# Antibody Variants Against a T9SS Type A Sorting Domain-Containing Protein

The target was a T9SS type A sorting domain-containing protein from Flavobacteriaceae.

Target sequence, possibly a single domain: MKKSYFLTLFFTLVLFATSQVVEAQNFTRDTPIQENIEGLTIYPNPVSSSRTFIYITSKRNLTKRIEVFNVLGKQIHATKLVGKELSITNLSTGVYILKITEGDVSETRKLVIK

Starting antibody Fv, numbered sequentially along each chain: VH: QVQLQESGPGLVKPSETLSLTCTVSGFSVSDHDWHWVRQAPGKGLEWLGVIHTDGKTNYNTPFTSRLTISVDTSKNQFSLKLSSVTAADTAVYYCARLGPSSSTHWGQGTLVTVSS VL: EIVLTQSPDFQSVTPKEKVTITCRASQSAERGLHWYQQKPDQSPKLLIKHASTLASGIPSRFSGSGSGTDFTLTINSLEAEDAATYYCQQYQSYPFTFGQGTKLEIK

Predicted complex (target, then binder):
């Protein structure tokens, strides 16, 4: 009698524990393990300072977060890019680092404004 | 939600300075590039210039010697001064947010007549 | 400087018909071109951004195409409220420039 209840409780705990592991594994498997943005392209680069924008595209072409840094690592500004065209009118001639985030993935690129 | 409103004198005498102000609502004037565009009666649109977030300007070639665009952050405004005006400067003047960003905004325009 | 030339300067069109307006750039503007509609005594209204992207709130009968030096605004099945002047504007480089305009009237 008492051993029966113990076995029932033990099996319920095991089933609960395995359910948690399976859910965690499925959740991990469904999450992309991608460390770069597939097809990420930035052009023109180098870009003339007389030009007002550059293109940022990717295979998925989802909304991106763009963070702009100078060569000293200071963030100059950040913006949400819904389309392809990033305005550069607020950037002087120089070298910049772009941190680009699409979904859960981030990638860093160098931008040269001549 | 964003609104641009031009203000200033509607009549300016020849050889004097045309001065207009654009009041910005919904954005900080410091966060965007701001443009001036004009349209002579019955004519097309003419881009005058822009002031950038860093205070630098780009002016259309015919106006480089006469045009000044500036920002007043305390009033959330930007301004146009056009010196030595003639009758050819009679136009509707628009303040605007233009360029490569996904959204544009235009003021409703103000007519400035240059006449003695 | 990029000079924009529109064609035609003026067009009178029957309702429900297709209208095509062209804009030719003197040098490549790539996709850096907007189309505006302007009605009398009103500010310009953005129709098409980035050469081909329909602006928010604009009816789907409007479309834009082209890149580089040749651009087209198309109005499929013209409606009476489409009577206006249409402008292309390049923003690829300073100075910004506009086409001379195309006035569209309804027969």
């Amino acid at each position: 009698m008492k051993k029966s209840y113990f076995l029932t409780l033990f099996f319920t705990l095991v089933l609960f524990a395995t359910s948690q592991v399976v859910e965690a594994q499925n959740f991990t498997r469904d999450t992309p393990i991608q460390e770069n943005i597939e097809g990420l392209t930035i052009y023109p680069n180098p870009v003339s300072s007389s030009r007002t924008f550059i293109y940022i595209t990717s295979k998925r072409n989802l909304t991106k977060r763009i963070e702009v840094f100078n060569v000293l690592g200071k963030q100059i500004h950040a913006t949400k890019l819904v389309g392809k065209e990033l305005s550069i009118t607020n950037l002087s001639t120089g070298v910049y680092i772009l941190k680009i985030t699409e979904g859960d993935v981030s990638e860093t690129r160098k931008l040269v404004i001549k | 939600q964003v609104q641009l409103q031009e203000s200033g004198p509607g009549l300016v005498k020849p050889s004097e300075t045309l001065s207009l102000t654009c009041t910005v609502s919904g954005f900080s004037v410091s966060d965007h590039d701001w443009h001036w565009v004009r349209q002579a009666p019955g004519k097309g649109l003419e881009w005058l210039g822009v002031i950038h977030t860093d205070g630098k300007t780009n002016y259309n070639t015919p106006f480089t010697s006469r045009l000044t665009i500036s920002v007043d952050t305390s009033k959330n405004q930007f301004s146009l001064k056009l010196s030595s005006v003639t009758a050819a400067d009679t136009a509707v003047y628009y303040c605007a947010r233009l360029g490569p960003s996904s959204s544009t905004h235009w003021g409703q325009g103000t007519l400035v007549t240059v006449s003695s | 400087e990029i000079v924009l030339t529109q064609s035609p300067d003026f067009q009178s069109v029957t309702p429900k018909e297709k209208v095509t307006i062209t804009c030719r750039a003197s040098q490549s503007a790539e996709r850096g071109l907007h189309w505006y509609q302007q009605k009398p005594d009103q500010s310009p209204k953005l129709l098409i951004k980035h050469a081909s992207t329909l602006a928010s709130g604009i009816p789907s009968r409007f479309s834009g195409s082209g890149s580089g030096t040749d651009f087209t605004l198309t109005i499929n099945s013209l409606e009476a409220e489409d009577a206006a002047t249409y402008y292309c504007q390049q923003y690829q480089s300073y100075p910004f420039t506009f086409g001379q305009g195309t006035k569209l009237e309804i027969k």

All structures and binding outcomes here were predicted by computation, and none was measured in an assay.

## Acidic residues in CDR-H1 and CDR-L1

Trial 1 put lysine in place of heavy Asp33, and predicted affinity decreased sharply relative to the parent, meaning the best design so far. The aspartate had formed a hydrogen bond with target Thr89, whereas the variant could not be placed reliably on the target. A short carboxylate is a good acceptor for a threonine hydroxyl, a role that the longer, positively charged lysine probably could not fill.

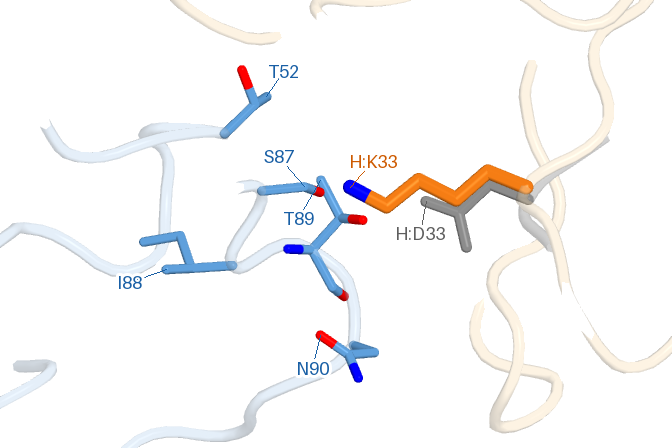
Lysine (new side chain, orange) in place of heavy Asp33 (old side chain, gray), overlaid on the parent's pose near target Thr89 and Asn90 (blue). In every panel, a dashed line is a polar contact in that particular model; the discussion ignores those that don't recur across predictions.

In trial 2, arginine in place of light Glu30 was predicted to be very harmful. Glu30 had made a salt bridge with target Arg51, and no dependable binding geometry emerged after the edit. The likely cause was that charge reversal turned attraction into repulsion. The starting design remained the parent.

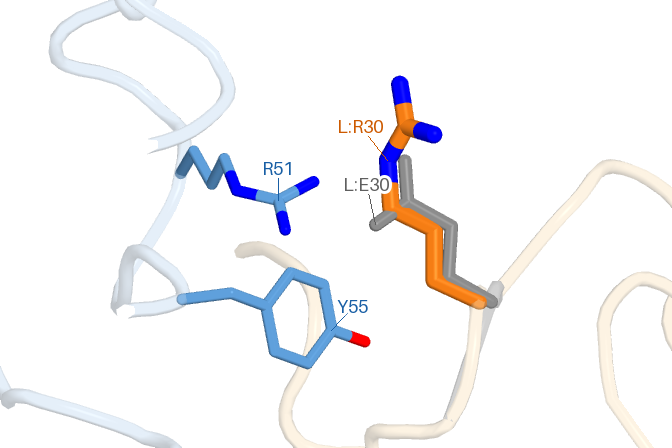
Arginine in place of light Glu30, overlaid on the parent's pose beside target Arg51 and Tyr55.

## The surface around target Thr52 and Thr89

Threonine in place of heavy Pro100, in trial 3, left predicted affinity about the same and was not kept. Proline had rested against target Thr52, Phe53 and Ser87, while threonine only grazed Thr52 and Ser87. Elsewhere, light Arg31 lost its salt bridge to target Glu85 but also escaped the like charge of target Lys84, so losses and gains may have balanced.

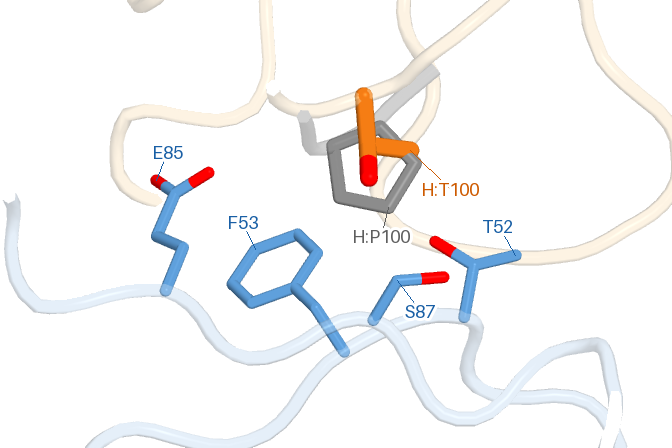
Threonine in place of heavy Pro100, with target Thr52, Phe53, Glu85 and Ser87.

Trial 4 placed histidine in place of light Tyr94, an edit predicted to be harmless but without benefit. Both side chains lay against target Thr52 and Thr89, suggesting that one flat ring could stand in for another. Light Arg31 again parted from target Lys84 and Glu85. The parent was unchanged.

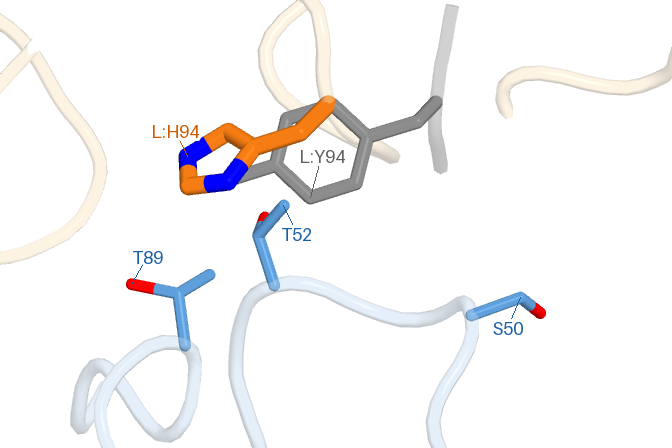
Histidine in place of light Tyr94, with target Ser50, Thr52 and Thr89.

With histidine in place of heavy Thr53 in trial 5, predicted affinity decreased, and the edit was dropped. Threonine had made only glancing contact with target Asn90, and the variant's placement was uncertain. The larger ring may have lacked room, but so slight a contact did not explain the result.

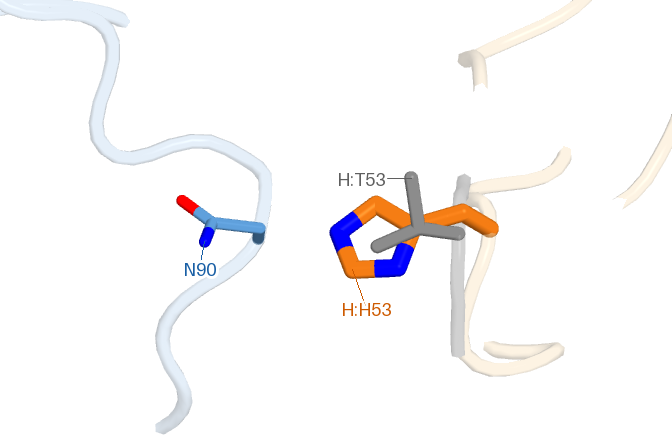
Histidine in place of heavy Thr53, beside target Asn90.

Trial 6 combined isoleucine in place of heavy Pro100, threonine in place of light Ser93 and leucine in place of light Tyr94. Predicted affinity increased, and this variant became the parent. Isoleucine covered target Thr52, Phe53 and Ser87 as proline had, offering a branched hydrocarbon of the kind that suits a phenyl ring. Light Thr93 brushed target Ser50 and Thr52, like the serine before it, and also Arg51. Light Leu94 stayed against target Thr52, gave up Thr89 and formed a main-chain hydrogen bond with the backbone of target Ser50. The salt bridge from light Arg31 to target Glu85 was lost. This trial alone could not assign the gain to any one edit.

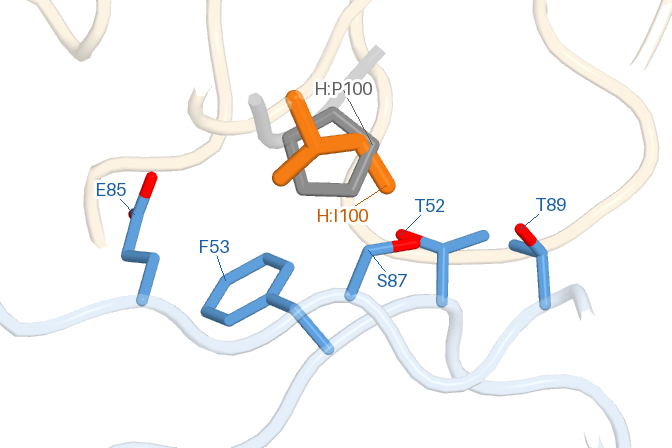
Isoleucine in place of heavy Pro100, with target Thr52, Phe53, Glu85, Ser87 and Thr89.

In trial 7, tyrosine in place of light Leu94 was predicted to be helpful and was carried forward. The restored ring reached both target Thr52 and Thr89, at the cost of the backbone bond to Ser50. Heavy Ser101 gained a hydrogen bond to the backbone of target Ser87, while light His50 and Tyr91 lost theirs to target Glu85. A broad ring seemed to suit this surface better than leucine, implying that the previous gain had come from one or both of the other edits.

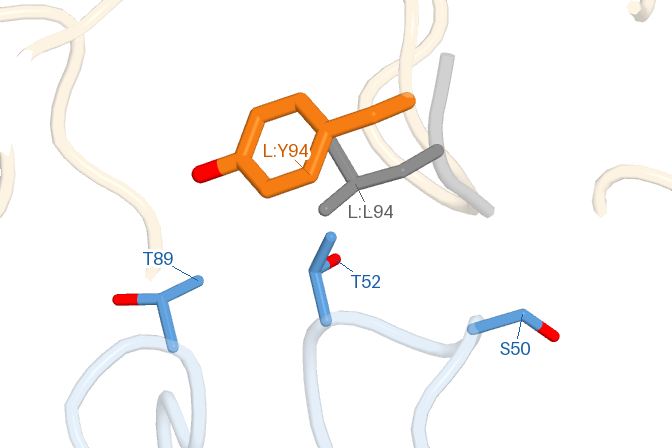
Tyrosine in place of light Leu94, with target Ser50, Thr52 and Thr89.

## Polar contacts across the heavy and light chains

Trial 8 introduced threonine in place of heavy Ser101, lysine in place of light Glu30 and methionine in place of light Tyr91. Predicted affinity decreased greatly, and none was kept. In the parent, heavy Ser101 bonded to the backbone of target Ser87, and light Glu30 paired with target Arg51 and hydrogen-bonded to Tyr55. Light Tyr91 lay against target Phe53 and had a backbone hydrogen bond with Thr52. The variant yielded no trustworthy complex. Its charge reversal at light position 30 recalled trial 2, but the edits' effects could not be separated.

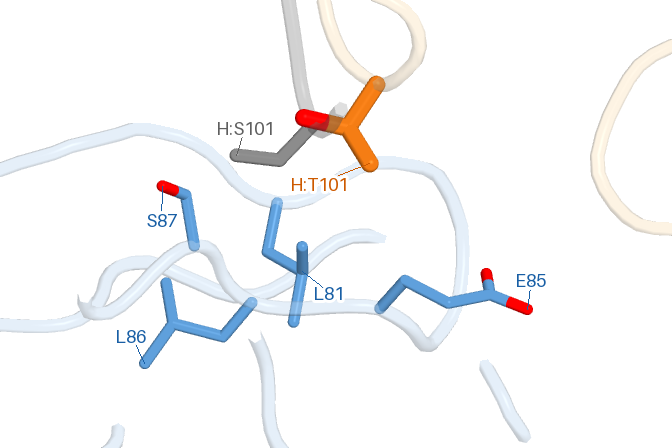
Threonine in place of heavy Ser101, overlaid on the parent's pose near target Leu81, Glu85, Leu86 and Ser87.

Serine in place of heavy Asp33, in trial 9, was predicted to be strongly harmful and was discarded. The hydrogen bond to target Thr89 gave way to faint contact with Thr89 and Asn90. Heavy Ser101 switched from the backbone of target Ser87 to that of Glu85. Light His50 and Tyr91 gained hydrogen bonds to that glutamate, although His50 stopped packing against it, and light Arg31 left target Lys84. These shifts apparently did not compensate. Together with trial 1, the result suggested that heavy position 33 needed the reach or charge of aspartate, and that polarity alone was insufficient.

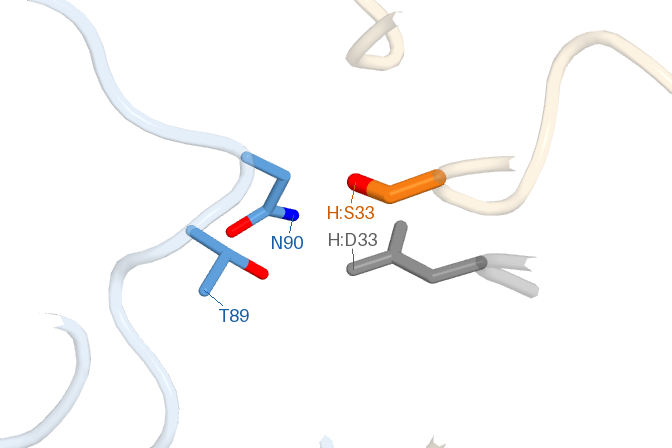
Serine in place of heavy Asp33, with target Thr89 and Asn90.

## The region around target Glu85

Trial 10 put glutamine in place of heavy Ser101, and predicted affinity held steady, so the parent stayed. Glutamine preserved the bond to the backbone of target Ser87, added a hydrogen bond to Thr79 and leaned on Leu81 and Leu86. The cost of ordering and desolvating a long polar side chain may have offset those extra contacts.

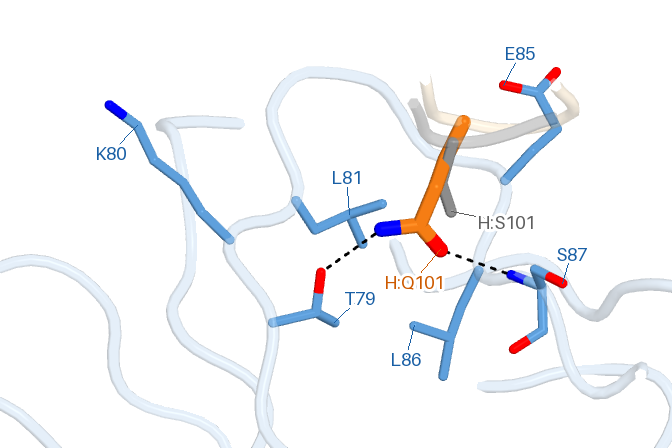
Glutamine in place of heavy Ser101, with target Thr79, Leu81, Leu86 and Ser87.

In trial 11, serine in place of light Arg31 increased predicted affinity and gave a new parent. The arginine, no longer in a salt bridge, had sat near the positive charge of target Lys84. Serine formed hydrogen bonds with target Tyr55 and Glu85, along with a backbone hydrogen bond to Tyr55. Light His50 and Tyr91 regained their bonds to target Glu85, and Tyr91 also packed against it. A small, neutral hydroxyl probably relieved repulsion while letting neighboring residues settle around the glutamate.

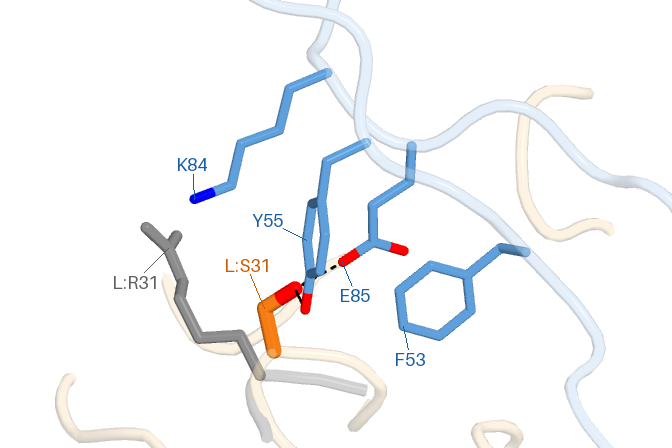
Serine in place of light Arg31, with target Phe53, Tyr55, Lys84 and Glu85.

Tyrosine in place of light His50 brought a large decrease in predicted affinity in trial 12 and was not retained. Histidine had both packed against and hydrogen-bonded to target Glu85. Tyrosine lay against Glu85 and Phe53 but made no such bond. Light Phe96 gained packing with target Thr52, while heavy Thr53 lost its packing with target Asn90. The compact imidazole presumably placed a donor where the longer phenol could not.

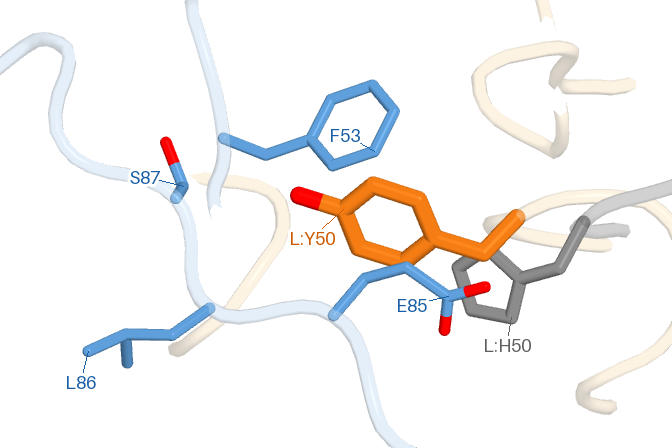
Tyrosine in place of light His50, with target Phe53, Glu85, Leu86 and Ser87.

## The light-chain loops over target Ser50 to Tyr55

Trial 13, with proline in place of light Tyr94, decreased predicted affinity steeply and left the parent in place. Tyrosine had spanned target Thr52 and Thr89, but the variant had no well-defined docking position. Histidine and leucine had both been accommodated here in earlier backgrounds, so proline's constrained backbone and missing amide hydrogen may have distorted the loop.

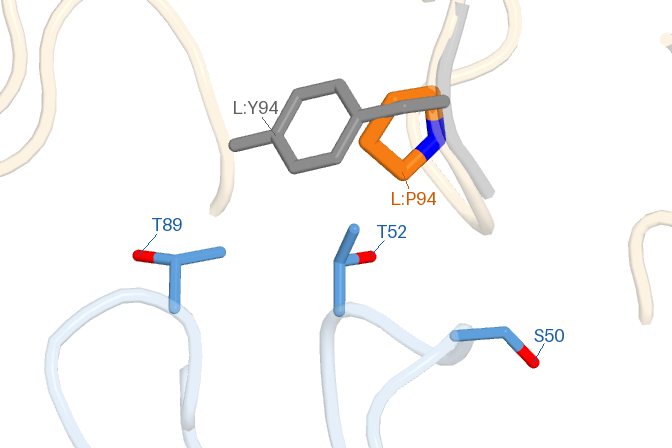
Proline in place of light Tyr94, overlaid on the parent's pose near target Ser50, Thr52 and Thr89.

Trial 14 combined glycine in place of light Tyr91, tyrosine in place of light Gln92 and aspartate in place of light Tyr94. The set was predicted to be very harmful and was dropped. Light Tyr91 and Gln92 had made backbone hydrogen bonds with target Thr52 and pressed against Phe53. Tyr91 had also engaged target Glu85, while light Tyr94 had covered target Thr52 and Thr89. No reliable arrangement was found for the variant. Removing the existing rings and adding bulk between them plausibly disrupted the loop's fit, though no single edit could be blamed.

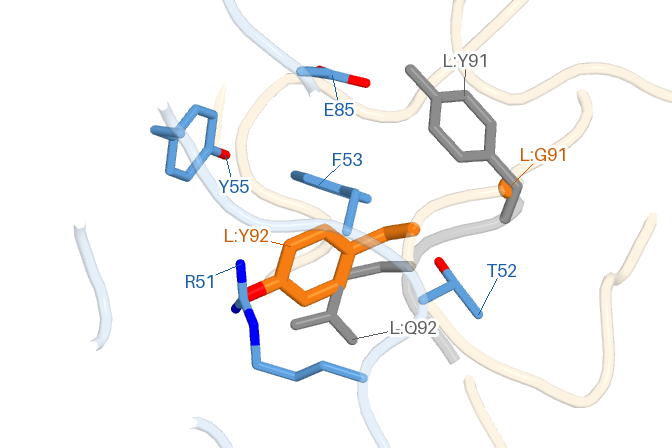
Tyrosine in place of light Gln92 and glycine in place of light Tyr91, overlaid on the parent's pose near target Thr52, Phe53 and Glu85.

In trial 15, histidine stood in place of heavy Asp33, tyrosine in place of light Gly32 and histidine in place of light Tyr91. Predicted affinity decreased sharply, and the parent was retained. The edits replaced the aspartate bonded to target Thr89 and the tyrosine that engaged target Thr52, Phe53 and Glu85. They also put a large ring where glycine had just skimmed target Phe53 and Glu85. The variant could not be positioned with confidence, and either lost bonds or crowding could have been responsible.

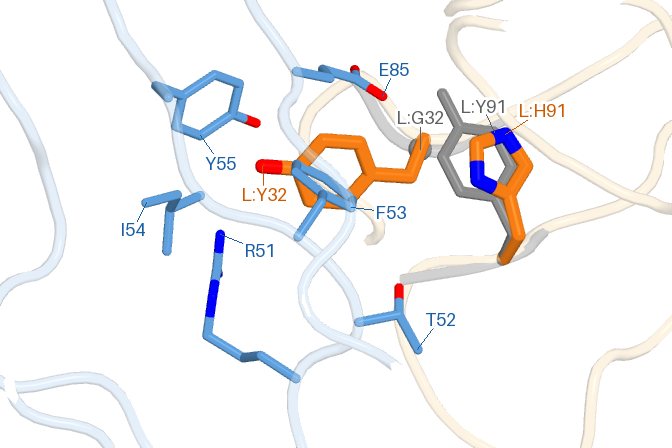
Histidine in place of light Tyr91 and tyrosine in place of light Gly32, overlaid on the parent's pose near target Thr52, Phe53, Tyr55 and Glu85.

Tryptophan in place of light Glu30, in trial 16, was predicted to be severely harmful and was not kept. Glutamate had formed the salt bridge with target Arg51 and had both bonded to and rested against Tyr55. The variant's binding mode was unresolved. Tryptophan can stack with arginine or tyrosine, but this site appeared to favor a carboxylate over neutral bulk as well as over positive charge.

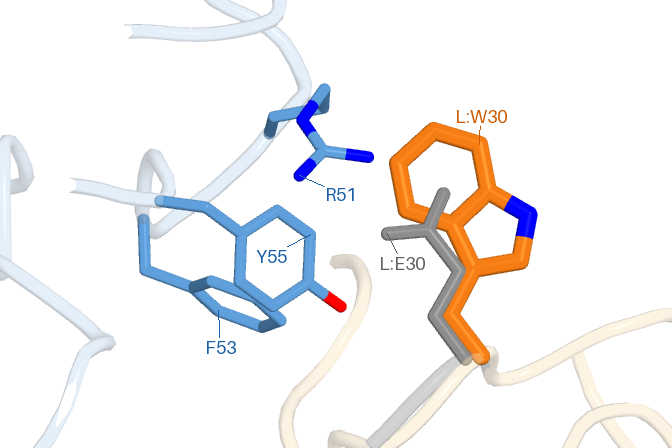
Tryptophan in place of light Glu30, overlaid on the parent's pose near target Arg51, Phe53 and Tyr55.

Trial 17 put serine in place of light Thr93 and was predicted to be harmless, with no gain to displace the parent. Threonine had hydrogen-bonded to the backbone of target Ser50, whereas serine only brushed Ser50 and Thr52. That bond seemed to matter little, which pointed to heavy Ile100 as the likelier source of the gain in trial 6, although the background had since changed.

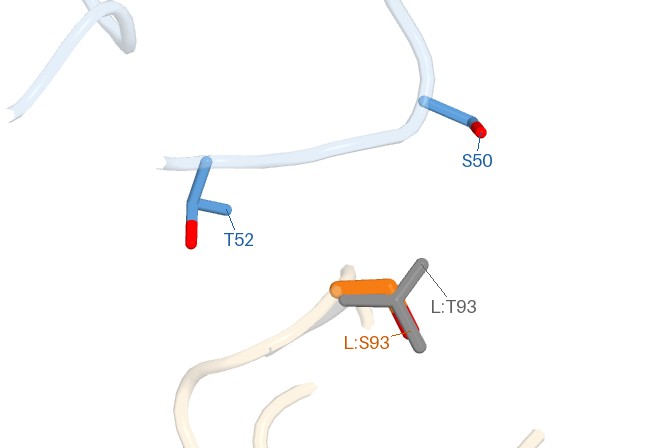
Serine in place of light Thr93, with target Ser50 and Thr52.

## The interface as a whole

The best design overall came from trial 11. It differed from the start by heavy Ile100, light Ser31 and light Thr93, and it had a confidently modelled interface and much higher predicted affinity.

Its sequence: VH: QVQLQESGPGLVKPSETLSLTCTVSGFSVSDHDWHWVRQAPGKGLEWLGVIHTDGKTNYNTPFTSRLTISVDTSKNQFSLKLSSVTAADTAVYYCARLGISSSTHWGQGTLVTVSS VL: EIVLTQSPDFQSVTPKEKVTITCRASQSAESGLHWYQQKPDQSPKLLIKHASTLASGIPSRFSGSGSGTDFTLTINSLEAEDAATYYCQQYQTYPFTFGQGTKLEIK

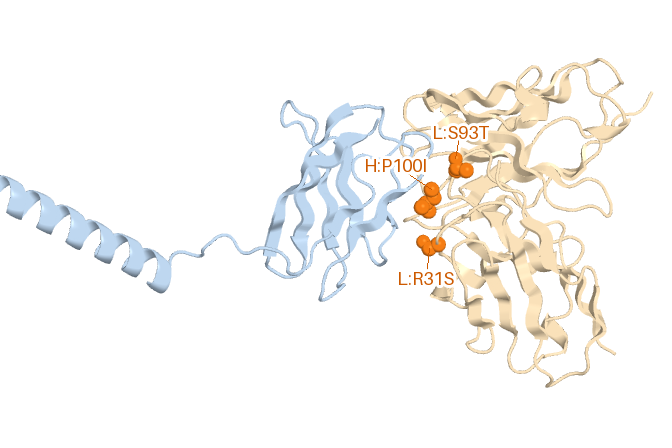
The whole final complex, with the target in pale blue, the binder in pale orange and side chains that differ from the start as orange spheres.

The predictions favored a binder with acidic anchors on both chains: aspartate at heavy 33 for target Thr89, and glutamate at light 30 for target Arg51 and Tyr55. Around target Glu85, they favored hydrogen-bond donors of suitable size, namely light Ser31, His50 and Tyr91. Target Thr52 and Phe53 were best served by nonpolar packing from heavy Ile100, alongside packing and backbone bonds from light Tyr91 and Gln92, although those light residues were never edited alone. A flat ring at light 94, tyrosine or histidine, extended the contact to target Thr89. Heavy 101 tolerated glutamine, and light 93 accepted serine or threonine.

The predictions argued against replacing either acidic anchor, leaving a positive charge beside target Lys84, enlarging heavy Thr53 to histidine or light His50 to tyrosine, and putting proline at light 94. Matching charge and side-chain size appeared to do more for predicted affinity than simply adding contacts.